Redesigning an antibody Fv against a PAS sensor domain

The target, a PAS sensor domain-containing protein from Actinomycetes: MNRTIAEAALDSAEDAIITVDTTGHITSWNPAAQTVFGHSADEAIGQTLALIIPAEHRARHMAGFHHAMDSGNLTHEGRPARVIGTKADGAHIDLEMTLGVIDGENDAPSGVVAVLRRGATEPISFVP

The starting antibody Fv: VH: EVQLVESGGGLVQPGGSLRLSCAASGFSIKYQQMHWVRQAPGKGLEWVASIQPSEGVTSYADSVKGRFTISADTSKNTAYLQMNSLRAEDTAVYYCARDRGGDDFYLEAAGIAYWGQGTLVTVSS VL: DIQMTQSPSSLSASVGDRVTITCRASQSVFSLLAWYQQKPGKAPKLLIYSASSLESGVPSRFSGSRSGTDFTLTISSLQPEDFATYYCQQYLSYPYTFGQGTKVEIK

Folding the sequences together gives this model.
Amino acid sequence: MNRTIAEAALDSAEDAIITVDTTGHITSWNPAAQTVFGHSADEAIGQTLALIIPAEHRARHMAGFHHAMDSGNLTHEGRPARVIGTKADGAHIDLEMTLGVIDGENDAPSGVVAVLRRGATEPISFVP
Amino acid sequence: EVQLVESGGGLVQPGGSLRLSCAASGFSIKYQQMHWVRQAPGKGLEWVASIQPSEGVTSYADSVKGRFTISADTSKNTAYLQMNSLRAEDTAVYYCARDRGGDDFYLEAAGIAYWGQGTLVTVSS
Amino acid sequence: DIQMTQSPSSLSASVGDRVTITCRASQSVFSLLAWYQQKPGKAPKLLIYSASSLESGVPSRFSGSRSGTDFTLTISSLQPEDFATYYCQQYLSYPYTFGQGTKVEIK
């Protein structure tokens, strides 16, 4: 086996797993992120978070992200939140997100990891 | 304590101009989403414009596009609405407002939680 | 533009009644819907955000729910201070749009 445990976990996850640096640029993008958002890793890595944020709310989101990175305080770290993303085809998608801080030097963050999954769907009903 | 105080309303003739100010205190507008919302007498609420000051991004309702300009001066912690080519249908109380916001940058936490007292603009011959 | 259709336009109810106001979006807004209360001569007050989340300081008799594009504001036991006009508002996309309002009058 030439894959690391970390690589196998990222490649096998059903959840989208995305990392960003402190300037909001995407630094990793697992296969599930491509399935969820419709962008390949080649398209996504190096782009800003704006790639997956509804256009009408990009400014608010990026201002809040930059403020959080400047202050070192990431709101609701580790607590699931409902969010709306934008796919490559322009469609919006309802998601559940958990955030984690990626540690840097001297207690400063070096980035953020986001773990995202689609919201709950309606159950399939069967006639017995 | 978060406060928003509007000023600059008054009586103006059609085709005239007014500039509204919204002085904010208890927070910095720099990282917040700021709005103007209006209400014609006896009518409902209508969103007019929004600005994010740190990103410099603005948005406008179609009814005011090209005539109104929203702006912000973060050094004075004040938002503005420049209203040109005013029409009778612009007669309304104008509210300055802010999202729930805080450090929370995801959409589902939004909602317009902070409102000023409003300033009346009357456009009449 | 996303249109928000509120019903009823007005209602009269007695203190203690359960009051239900509905709002329908012309297309999906997900849960990005807020409810406001406005009393005469005052600015609107945020009651509910994210369709069902109660804003701090709002009495627990207020609740919100969502079913698809249909949203409901419920006052479980109407109080005299609840005489007001209520508005829904979507904040998914610009232009942000409000319902036309529901005036609640106490019998």
């Amino acid at each position: 086996m030439n894959r690391t445990i970390a690589e196998a976990a990222l490649d096998s996850a059903e959840d989208a797993i995305i990392t960003v640096d402190t300037t909001g640029h995407i630094t990793s993008w697992n296969p599930a992120a491509q399935t969820v958002f419709g962008h390949s890793a080649d398209e996504a890595i190096g782009q800003t978070l704006a790639l997956i944020i509804p256009a009408e709310h990009r400014a608010r989101h990026m201002a809040g992200f930059h403020h959080a990175m400047d202050s070192g305080n990431l709101t609701h770290e580790g607590r699931p939140a409902r969010v709306i993303g934008t796919k490559a085809d322009g469609a919006h998608i309802d998601l559940e997100m958990t955030l984690g801080v990626i540690d840097g030097e001297n207690d400063a963050p070096s980035g953020v990891v986001a773990v995202l999954r689609r919201g709950a769907t309606e159950p399939i009903s069967f006639v017995p | 304590e978060v406060q928003l105080v509007e000023s600059g309303g008054g009586l103006v003739q059609p085709g005239g101009s007014l500039r509204l100010s919204c002085a904010a205190s208890g927070f910095s507008i720099k990282y917040q989403q700021m709005h103007w919302v209006r209400q014609a007498p006896g009518k409902g609420l209508e969103w007019v414009a929004s600005i994010q000051p740190s990103e410099g991004v603005t948005s406008y309702a179609d009814s005011v596009k090209g005539r109104f300009t929203i702006s912000a001066d973060t050094s004075k912690n004040t938002a503005y609405l420049q209203m040109n080519s005013l029409r009778a249908e612009d007669t309304a109380v104008y509210y300055c407002a802010r999202d729930r916001g805080g450090d929370d940058f995801y959409l589902e936490a939004a909602g317009i939680a902070y409102w000023g007292q409003g300033t009346l603009v009357t456009v009449s011959s | 533009d996303i249109q928000m259709t509120q019903s009823p336009s007005s209602l009269s109810a007695s203190v203690g009644d359960r009051v239900t106001i509905t709002c329908r979006a012309s297309q999906s807004v997900f849960s990005l819907l807020a409810w406001y209360q406005q009393k005469p001569g005052k600015a609107p007050k945020l009651l509910i955000y994210s369709a069902s989340s109660l804003e701090s300081g709002v009495p627990s008799r207020f609740s919100g729910s969502r079913s698809g594009t249909d949203f409901t504001l419920t006052i479980s036991s109407l109080q005299p201070e609840d005489f007001a006009t209520y508005y829904c508002q979507q904040y998914l996309s610009y232009p942000y749009t409000f319902g036309q309002g529901t005036k609640v009058e106490i019998k």

The site runs from the helical stretch between Glu56 and Ala68, through a loop around Thr75, to strands carrying Arg82, Ile84 and Asp94. Binder residues are marked VH or VL, unmarked residues belong to the target, and numbering is sequential along each chain. All structures and outcomes here are unverified predictions from a structural model. Each round is compared with the baseline, the best design so far.

1. VH Gln33 packs against Arg60, and VH Glu55 against Ala59. What does VH p.Gln33Tyr/p.Glu55Ile do to predicted affinity? Result: It reduces it sharply. The model no longer places the binder with confidence, so contacts cannot explain the loss or assign it to either mutation. The starting design remains the baseline.

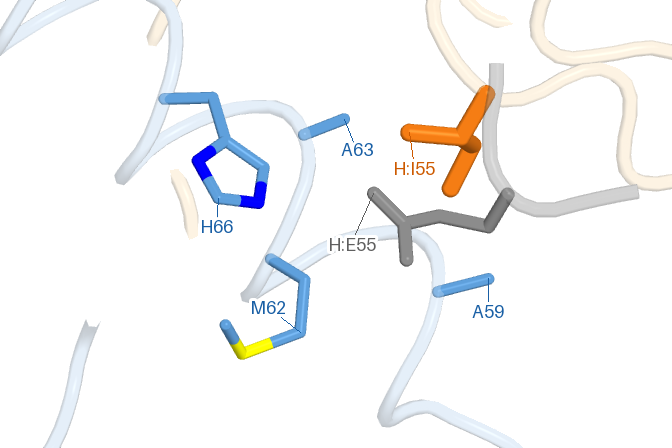
VH p.Glu55Ile near Ala59, Met62, Ala63 and His66, with the old side chain gray, the new one orange and target residues blue. In every panel, a dashed line is a polar contact in that particular model; only those that persist from model to model count as bonds in the text.

2. VH Gly101 grazes Arg60, and VL Ser93 rests on Glu56. Does VH p.Gly101Leu/VL p.Ser93Thr help, hurt or leave predicted binding alone? Result: Neutral. VL Thr93 adds a hydrogen bond to Glu56, while VH Leu101 finds no lasting contact. The extra bond may merely replace one to water.

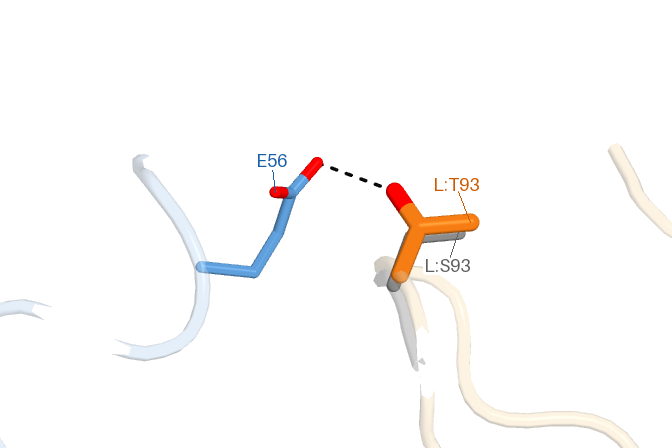
VL p.Ser93Thr beside Glu56.

3. VL Phe30 lies against Ile84, His92 and Asp94, while VL Ser50 has no stable contact. Does predicted binding rise after VL p.Phe30Met/p.Ser50Gln? Result: Yes, it rises, and this becomes the baseline. VL Met30 packs on His92, Ile93 and Asp94, and VL Gln50 hydrogen-bonds with Arg82, including its backbone. Asp94 gains a hydrogen bond from VL Ser31 and a salt bridge from VL Arg66, though VH Tyr106 loses its bond to His76. Glutamine's reach and methionine's flexibility may both suit these strands, but their shares cannot be separated.

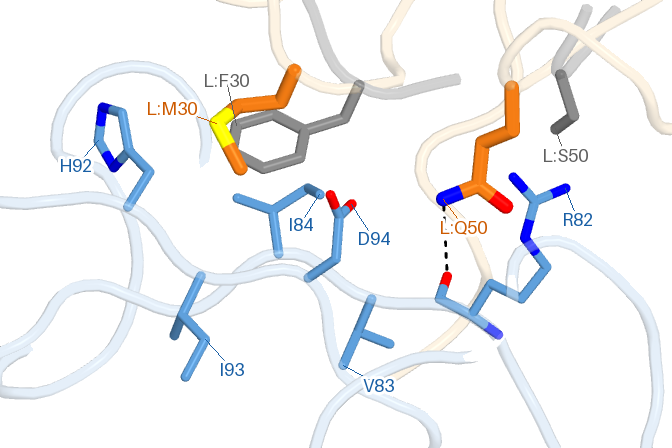
VL p.Phe30Met/p.Ser50Gln with Arg82, Ile84, His92, Ile93 and Asp94.

4. VL Tyr96 only brushes His57. Would you expect VL p.Tyr96Thr to make a better or a worse binder? Result: Neither; predicted binding stays comparable. VL Thr96 has no steady hold on the target, so the ring probably contributes little. The baseline stands.

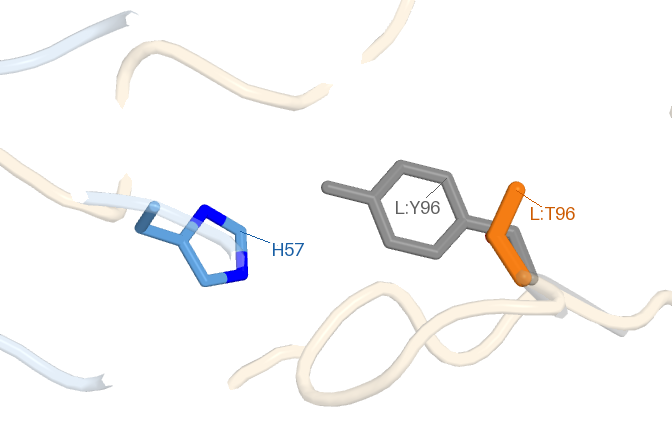
VL p.Tyr96Thr near His57.

5. VH Tyr106 now packs on Met97 and Leu99, and the backbone of VL Tyr91 hydrogen-bonds to His57. Is predicted binding lower or higher after VH p.Tyr106Pro/VL p.Tyr91Met? Result: Essentially the same. VH Pro106 keeps both partners and adds His76, Ala81 and Val83. VL Met91 retains the His57 bond, as a backbone interaction can when the side chain changes. Wider contact brings no evident gain.

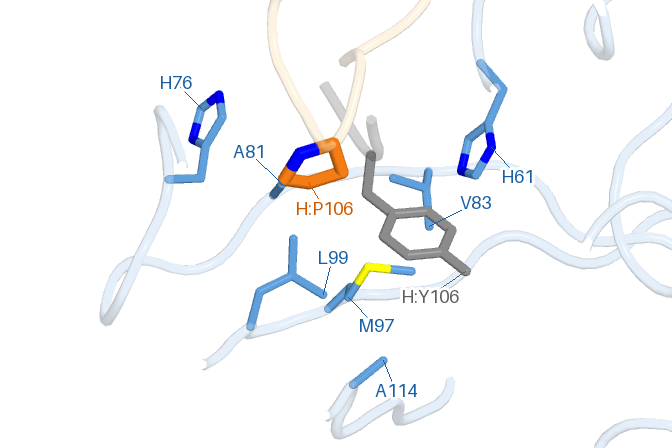
VH p.Tyr106Pro among His76, Ala81, Val83, Met97 and Leu99.

6. VH Tyr106 still sits on Met97 and Leu99, and VL Tyr94 on Glu56. Is VH p.Tyr106Phe/VL p.Tyr94Lys predicted to bind more strongly than the baseline? Result: No, it is equivalent. VH Phe106 keeps Leu99, and VL Lys94 packs on Glu56 without forming a salt bridge. The tyrosine hydroxyls appear dispensable.

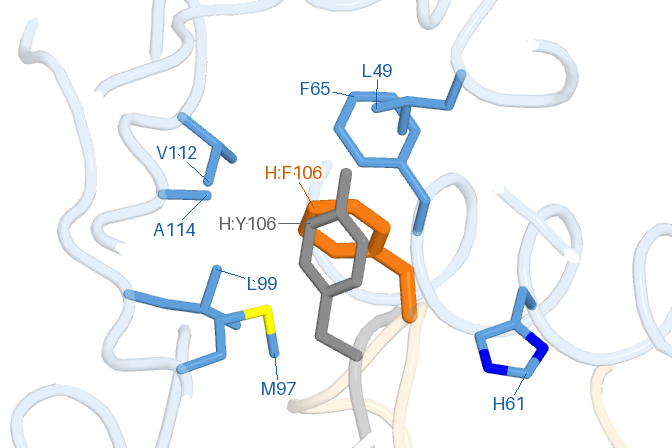
VH p.Tyr106Phe near His61, Phe65, Met97 and Leu99.

7. VH Asp99 forms a salt bridge with Arg60, and VL Ser31 hydrogen-bonds to Asp94. What does VH p.Asp99Asn/VL p.Ser31Gly do to modelled affinity? Result: It leaves it about the same. Both interactions disappear, while VH Tyr106 picks up His61 and Phe65, and VL Met30 reaches Ile84. Either those polar links are worth little or the new packing compensates.

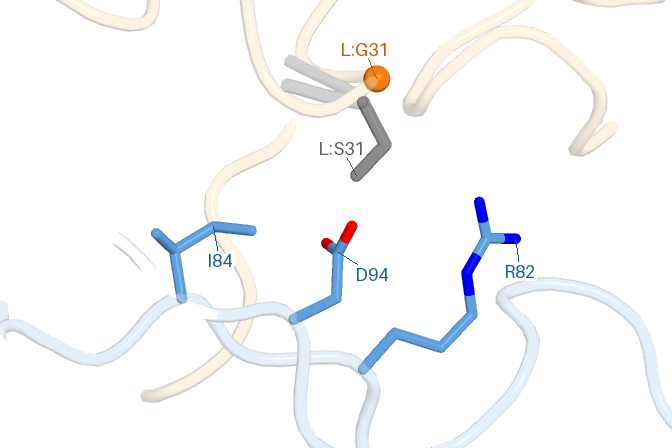
VL p.Ser31Gly near Arg82, Ile84 and Asp94.

8. VH Gln33 packs against Arg60. How would you rate VH p.Gln33Leu: helpful, harmful or neutral? Result: It is predicted to help, and becomes the baseline. VH Leu33 scarcely meets Arg60, but VH Leu107 gains packing on Ala81. The benefit may be indirect, with a compact nonpolar side chain helping to seat the neighbouring CDR-H3 loop.

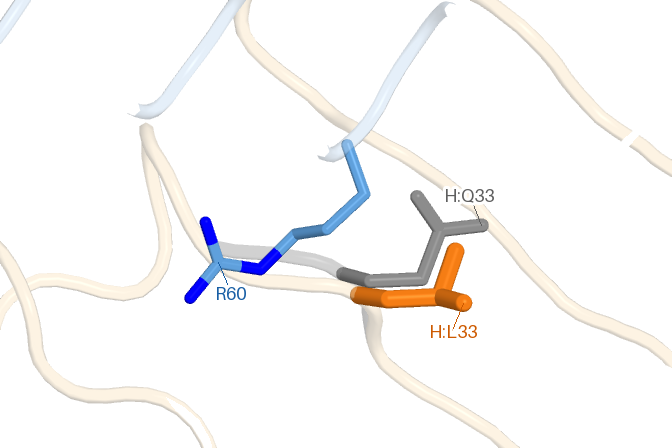
VH p.Gln33Leu beside Arg60.

9. VH Tyr31 packs on His67, and in this baseline VH Tyr106 rests on Gly64. Does computed binding rise after VH p.Tyr31Met/p.Tyr106Leu? Result: No, it falls steeply. VH Met31 keeps His67. VH Leu106 takes over Met97 and Leu99 from VH Leu107, and VH Glu108 loses Ala81. The loop may be seated less well, but VH position 106 accepted proline and phenylalanine earlier, and losing the VH Tyr31 ring could also be responsible.

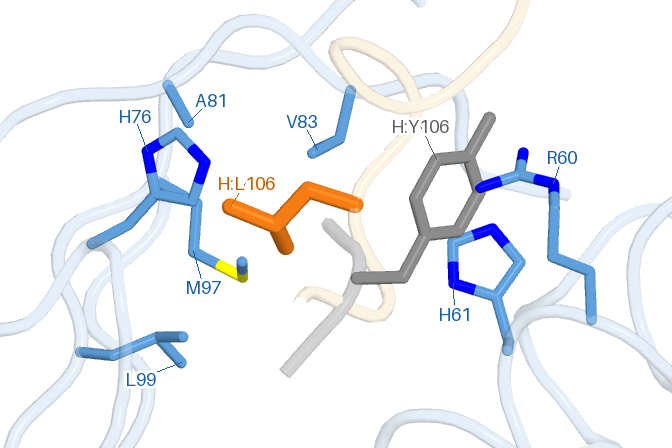
VH p.Tyr106Leu near His76, Ala81, Met97 and Leu99.

10. VH Gln52 lies against Ala59 and Ala63. Does VH p.Gln52Trp make a better or a worse binder in the model? Result: A worse binder. Tryptophan keeps both alanines and adds Arg60, which also gains contacts from VH Glu108 and VH Ala109. However, VH Leu107 leaves Ala81, and VL Ser31 loses its bond to Asp94. The bulky ring probably shifts the binder toward Arg60 at the expense of the strands.

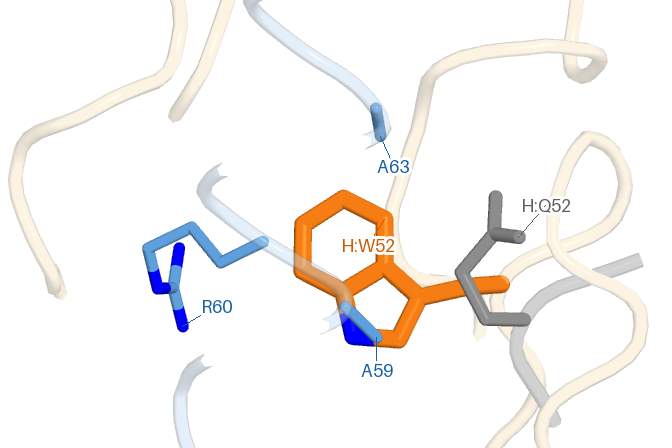
VH p.Gln52Trp against Ala59, Arg60 and Ala63.

11. VH Gln32 has no persistent contact, and VH Leu33 just skims Arg60. Is predicted binding lower or higher after VH p.Gln32Asp/p.Leu33Tyr? Result: Lower. VH Tyr33 packs on Ala59 and Arg60, VH Asp32 remains unengaged, and VH Leu107 again loses Ala81. Both designs with tyrosine here fare poorly, suggesting excess bulk, although neither tests it alone.

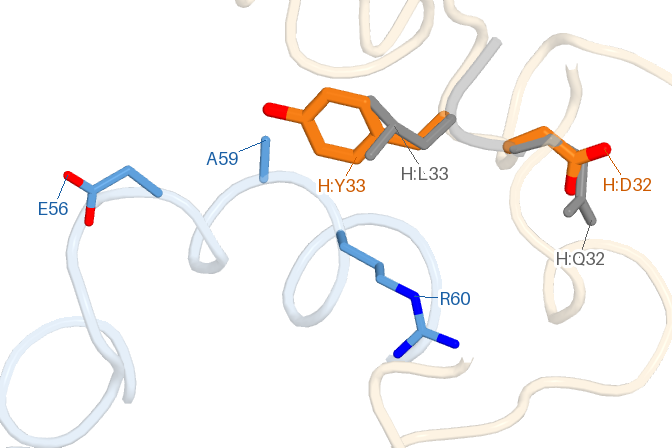
VH p.Gln32Asp/p.Leu33Tyr near Glu56, Ala59 and Arg60.

12. VH Asp103 currently has no steady partner, while VL Leu92 packs on His92 and bonds to His57 through its backbone. Is VH p.Asp103Ser/VL p.Leu92Ser a stronger binder in the model? Result: No, weaker. Both serines make only glancing contacts, the His57 bond goes, and VH Leu107 loses Ala81, Met97 and Leu99. Lost nonpolar packing is a plausible cause, though either mutation could be behind it.

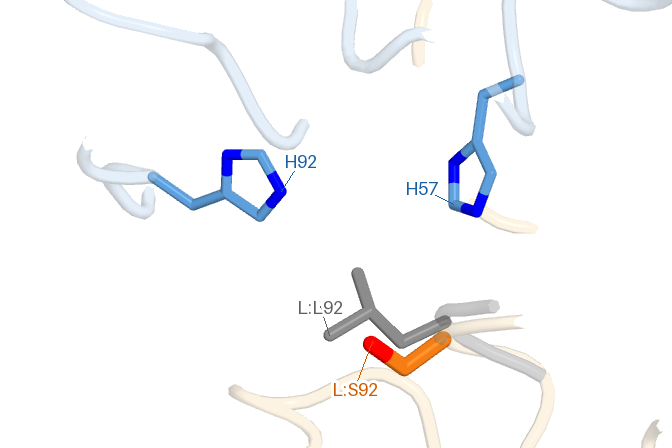
VL p.Leu92Ser near the target's His57 and His92.

13. VH Leu33 sits just within reach of Arg60. What does VH p.Leu33Glu do to predicted affinity? Result: It reduces it. Glutamate forms a salt bridge with Arg60, but VH Leu107 comes off Ala81. The bridge may not repay the cost of stripping water from a charge and unsettling CDR-H3.

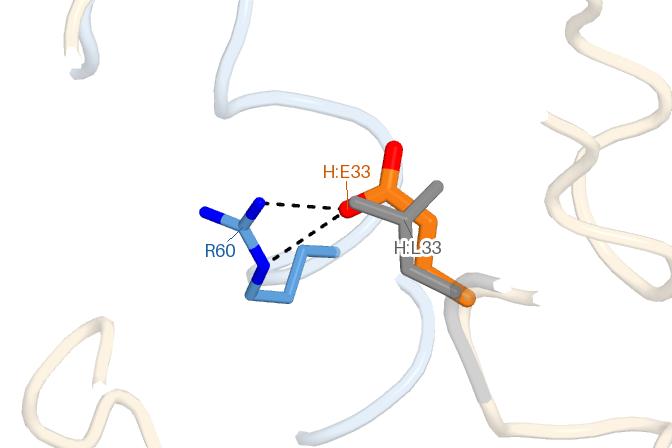
VH p.Leu33Glu beside Arg60.

14. VL Ser52 lightly touches Arg82, and VL Tyr94 packs on Glu56. Does VL p.Ser52Arg/p.Tyr94Asn help, hurt or leave computed binding alone? Result: Neutral. VL Arg52 packs on Arg82, where added contact may offset repulsion between like charges. VL Asn94 keeps Glu56, as lysine did. The baseline is unchanged.

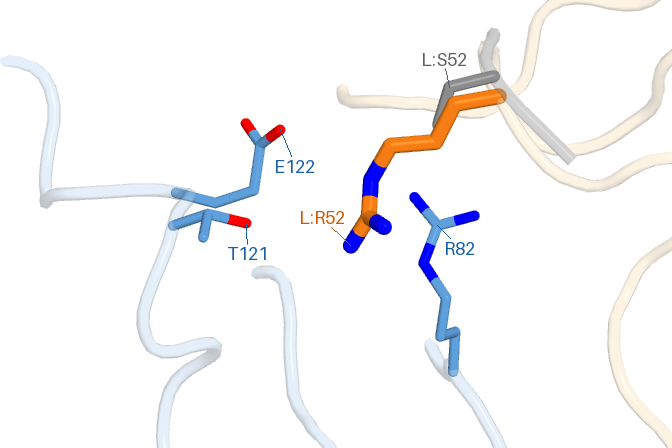
VL p.Ser52Arg near Arg82, Thr121 and Glu122.

15. VH Phe105 packs on Gly64, Phe65, Ala68, Leu74 and Leu99. Does predicted binding rise after VH p.Phe105Met? Result: No, it stays flat. Methionine retains only Leu99, so the ring seems to matter less than its broad contact suggests.

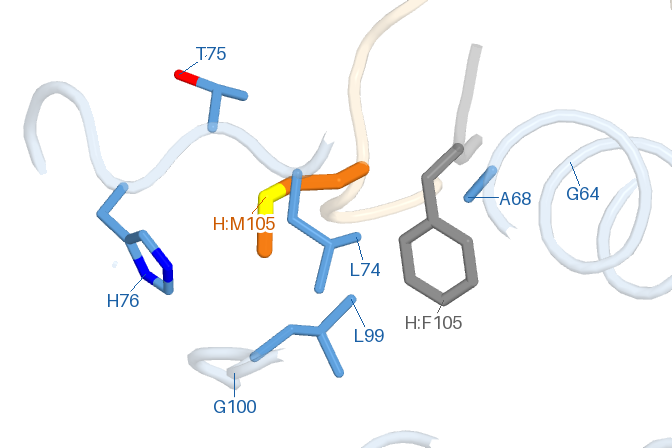
VH p.Phe105Met near Gly64, Ala68, Leu74 and Leu99.

16. The baseline keeps VH Phe105 on that same largely nonpolar patch. Would you expect VH p.Phe105Ile to make a better or a worse binder? Result: Neither; modelled binding stays comparable. Isoleucine merely grazes Gly64, Thr75 and Leu99. The contacts do not explain this tolerance, though all the residues tried here are hydrophobic.

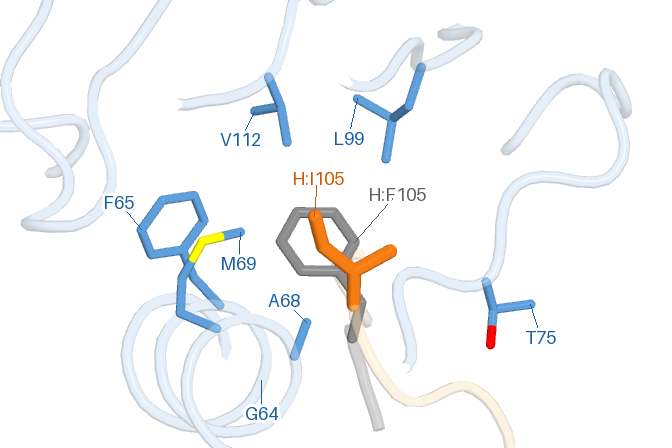
VH p.Phe105Ile near Gly64, Phe65, Thr75 and Leu99.

The best design is the baseline from round 8, carrying VH p.Gln33Leu and VL p.Phe30Met/p.Ser50Gln. It has a confidently modelled interface and is predicted to bind better than the start.

Its sequences: VH: EVQLVESGGGLVQPGGSLRLSCAASGFSIKYQLMHWVRQAPGKGLEWVASIQPSEGVTSYADSVKGRFTISADTSKNTAYLQMNSLRAEDTAVYYCARDRGGDDFYLEAAGIAYWGQGTLVTVSS VL: DIQMTQSPSSLSASVGDRVTITCRASQSVMSLLAWYQQKPGKAPKLLIYQASSLESGVPSRFSGSRSGTDFTLTISSLQPEDFATYYCQQYLSYPYTFGQGTKVEIK

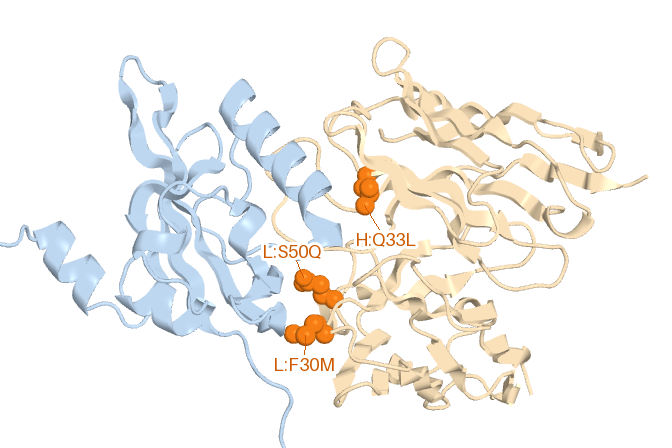
The final complex, with the target pale blue, the binder pale orange and side chains that differ from the start as orange spheres.

What does this target want from a binder? The predictions favor nonpolar packing from VH Leu107 on His76, Ala81, Met97 and Leu99. Some of that packing is lost in every design that falls below the final baseline, although this leucine is never itself mutated. On the strands, they favor flexible VL Met30 against Ile84, His92 and Ile93, together with polar VL Gln50 at Arg82. Along the helix, they favor keeping VH Tyr31 on His67, modestly sized VH Gln52 on Ala59 and Ala63, and compact, uncharged VH Leu33 near Arg60. The backbones of VL Tyr91 and VL Leu92 hold His57.

VH position 105 accepts other hydrophobic side chains, and VL positions 93, 94 and 96 appear forgiving. The predictions disfavor tryptophan at VH 52 and glutamate at VH 33. Less certainly, because these come paired with other mutations, they also disfavor tyrosine at VH 33 and serine at VL 92. Above all, they argue against gaining contact with Arg60 at the cost of CDR-H3 packing on the strands.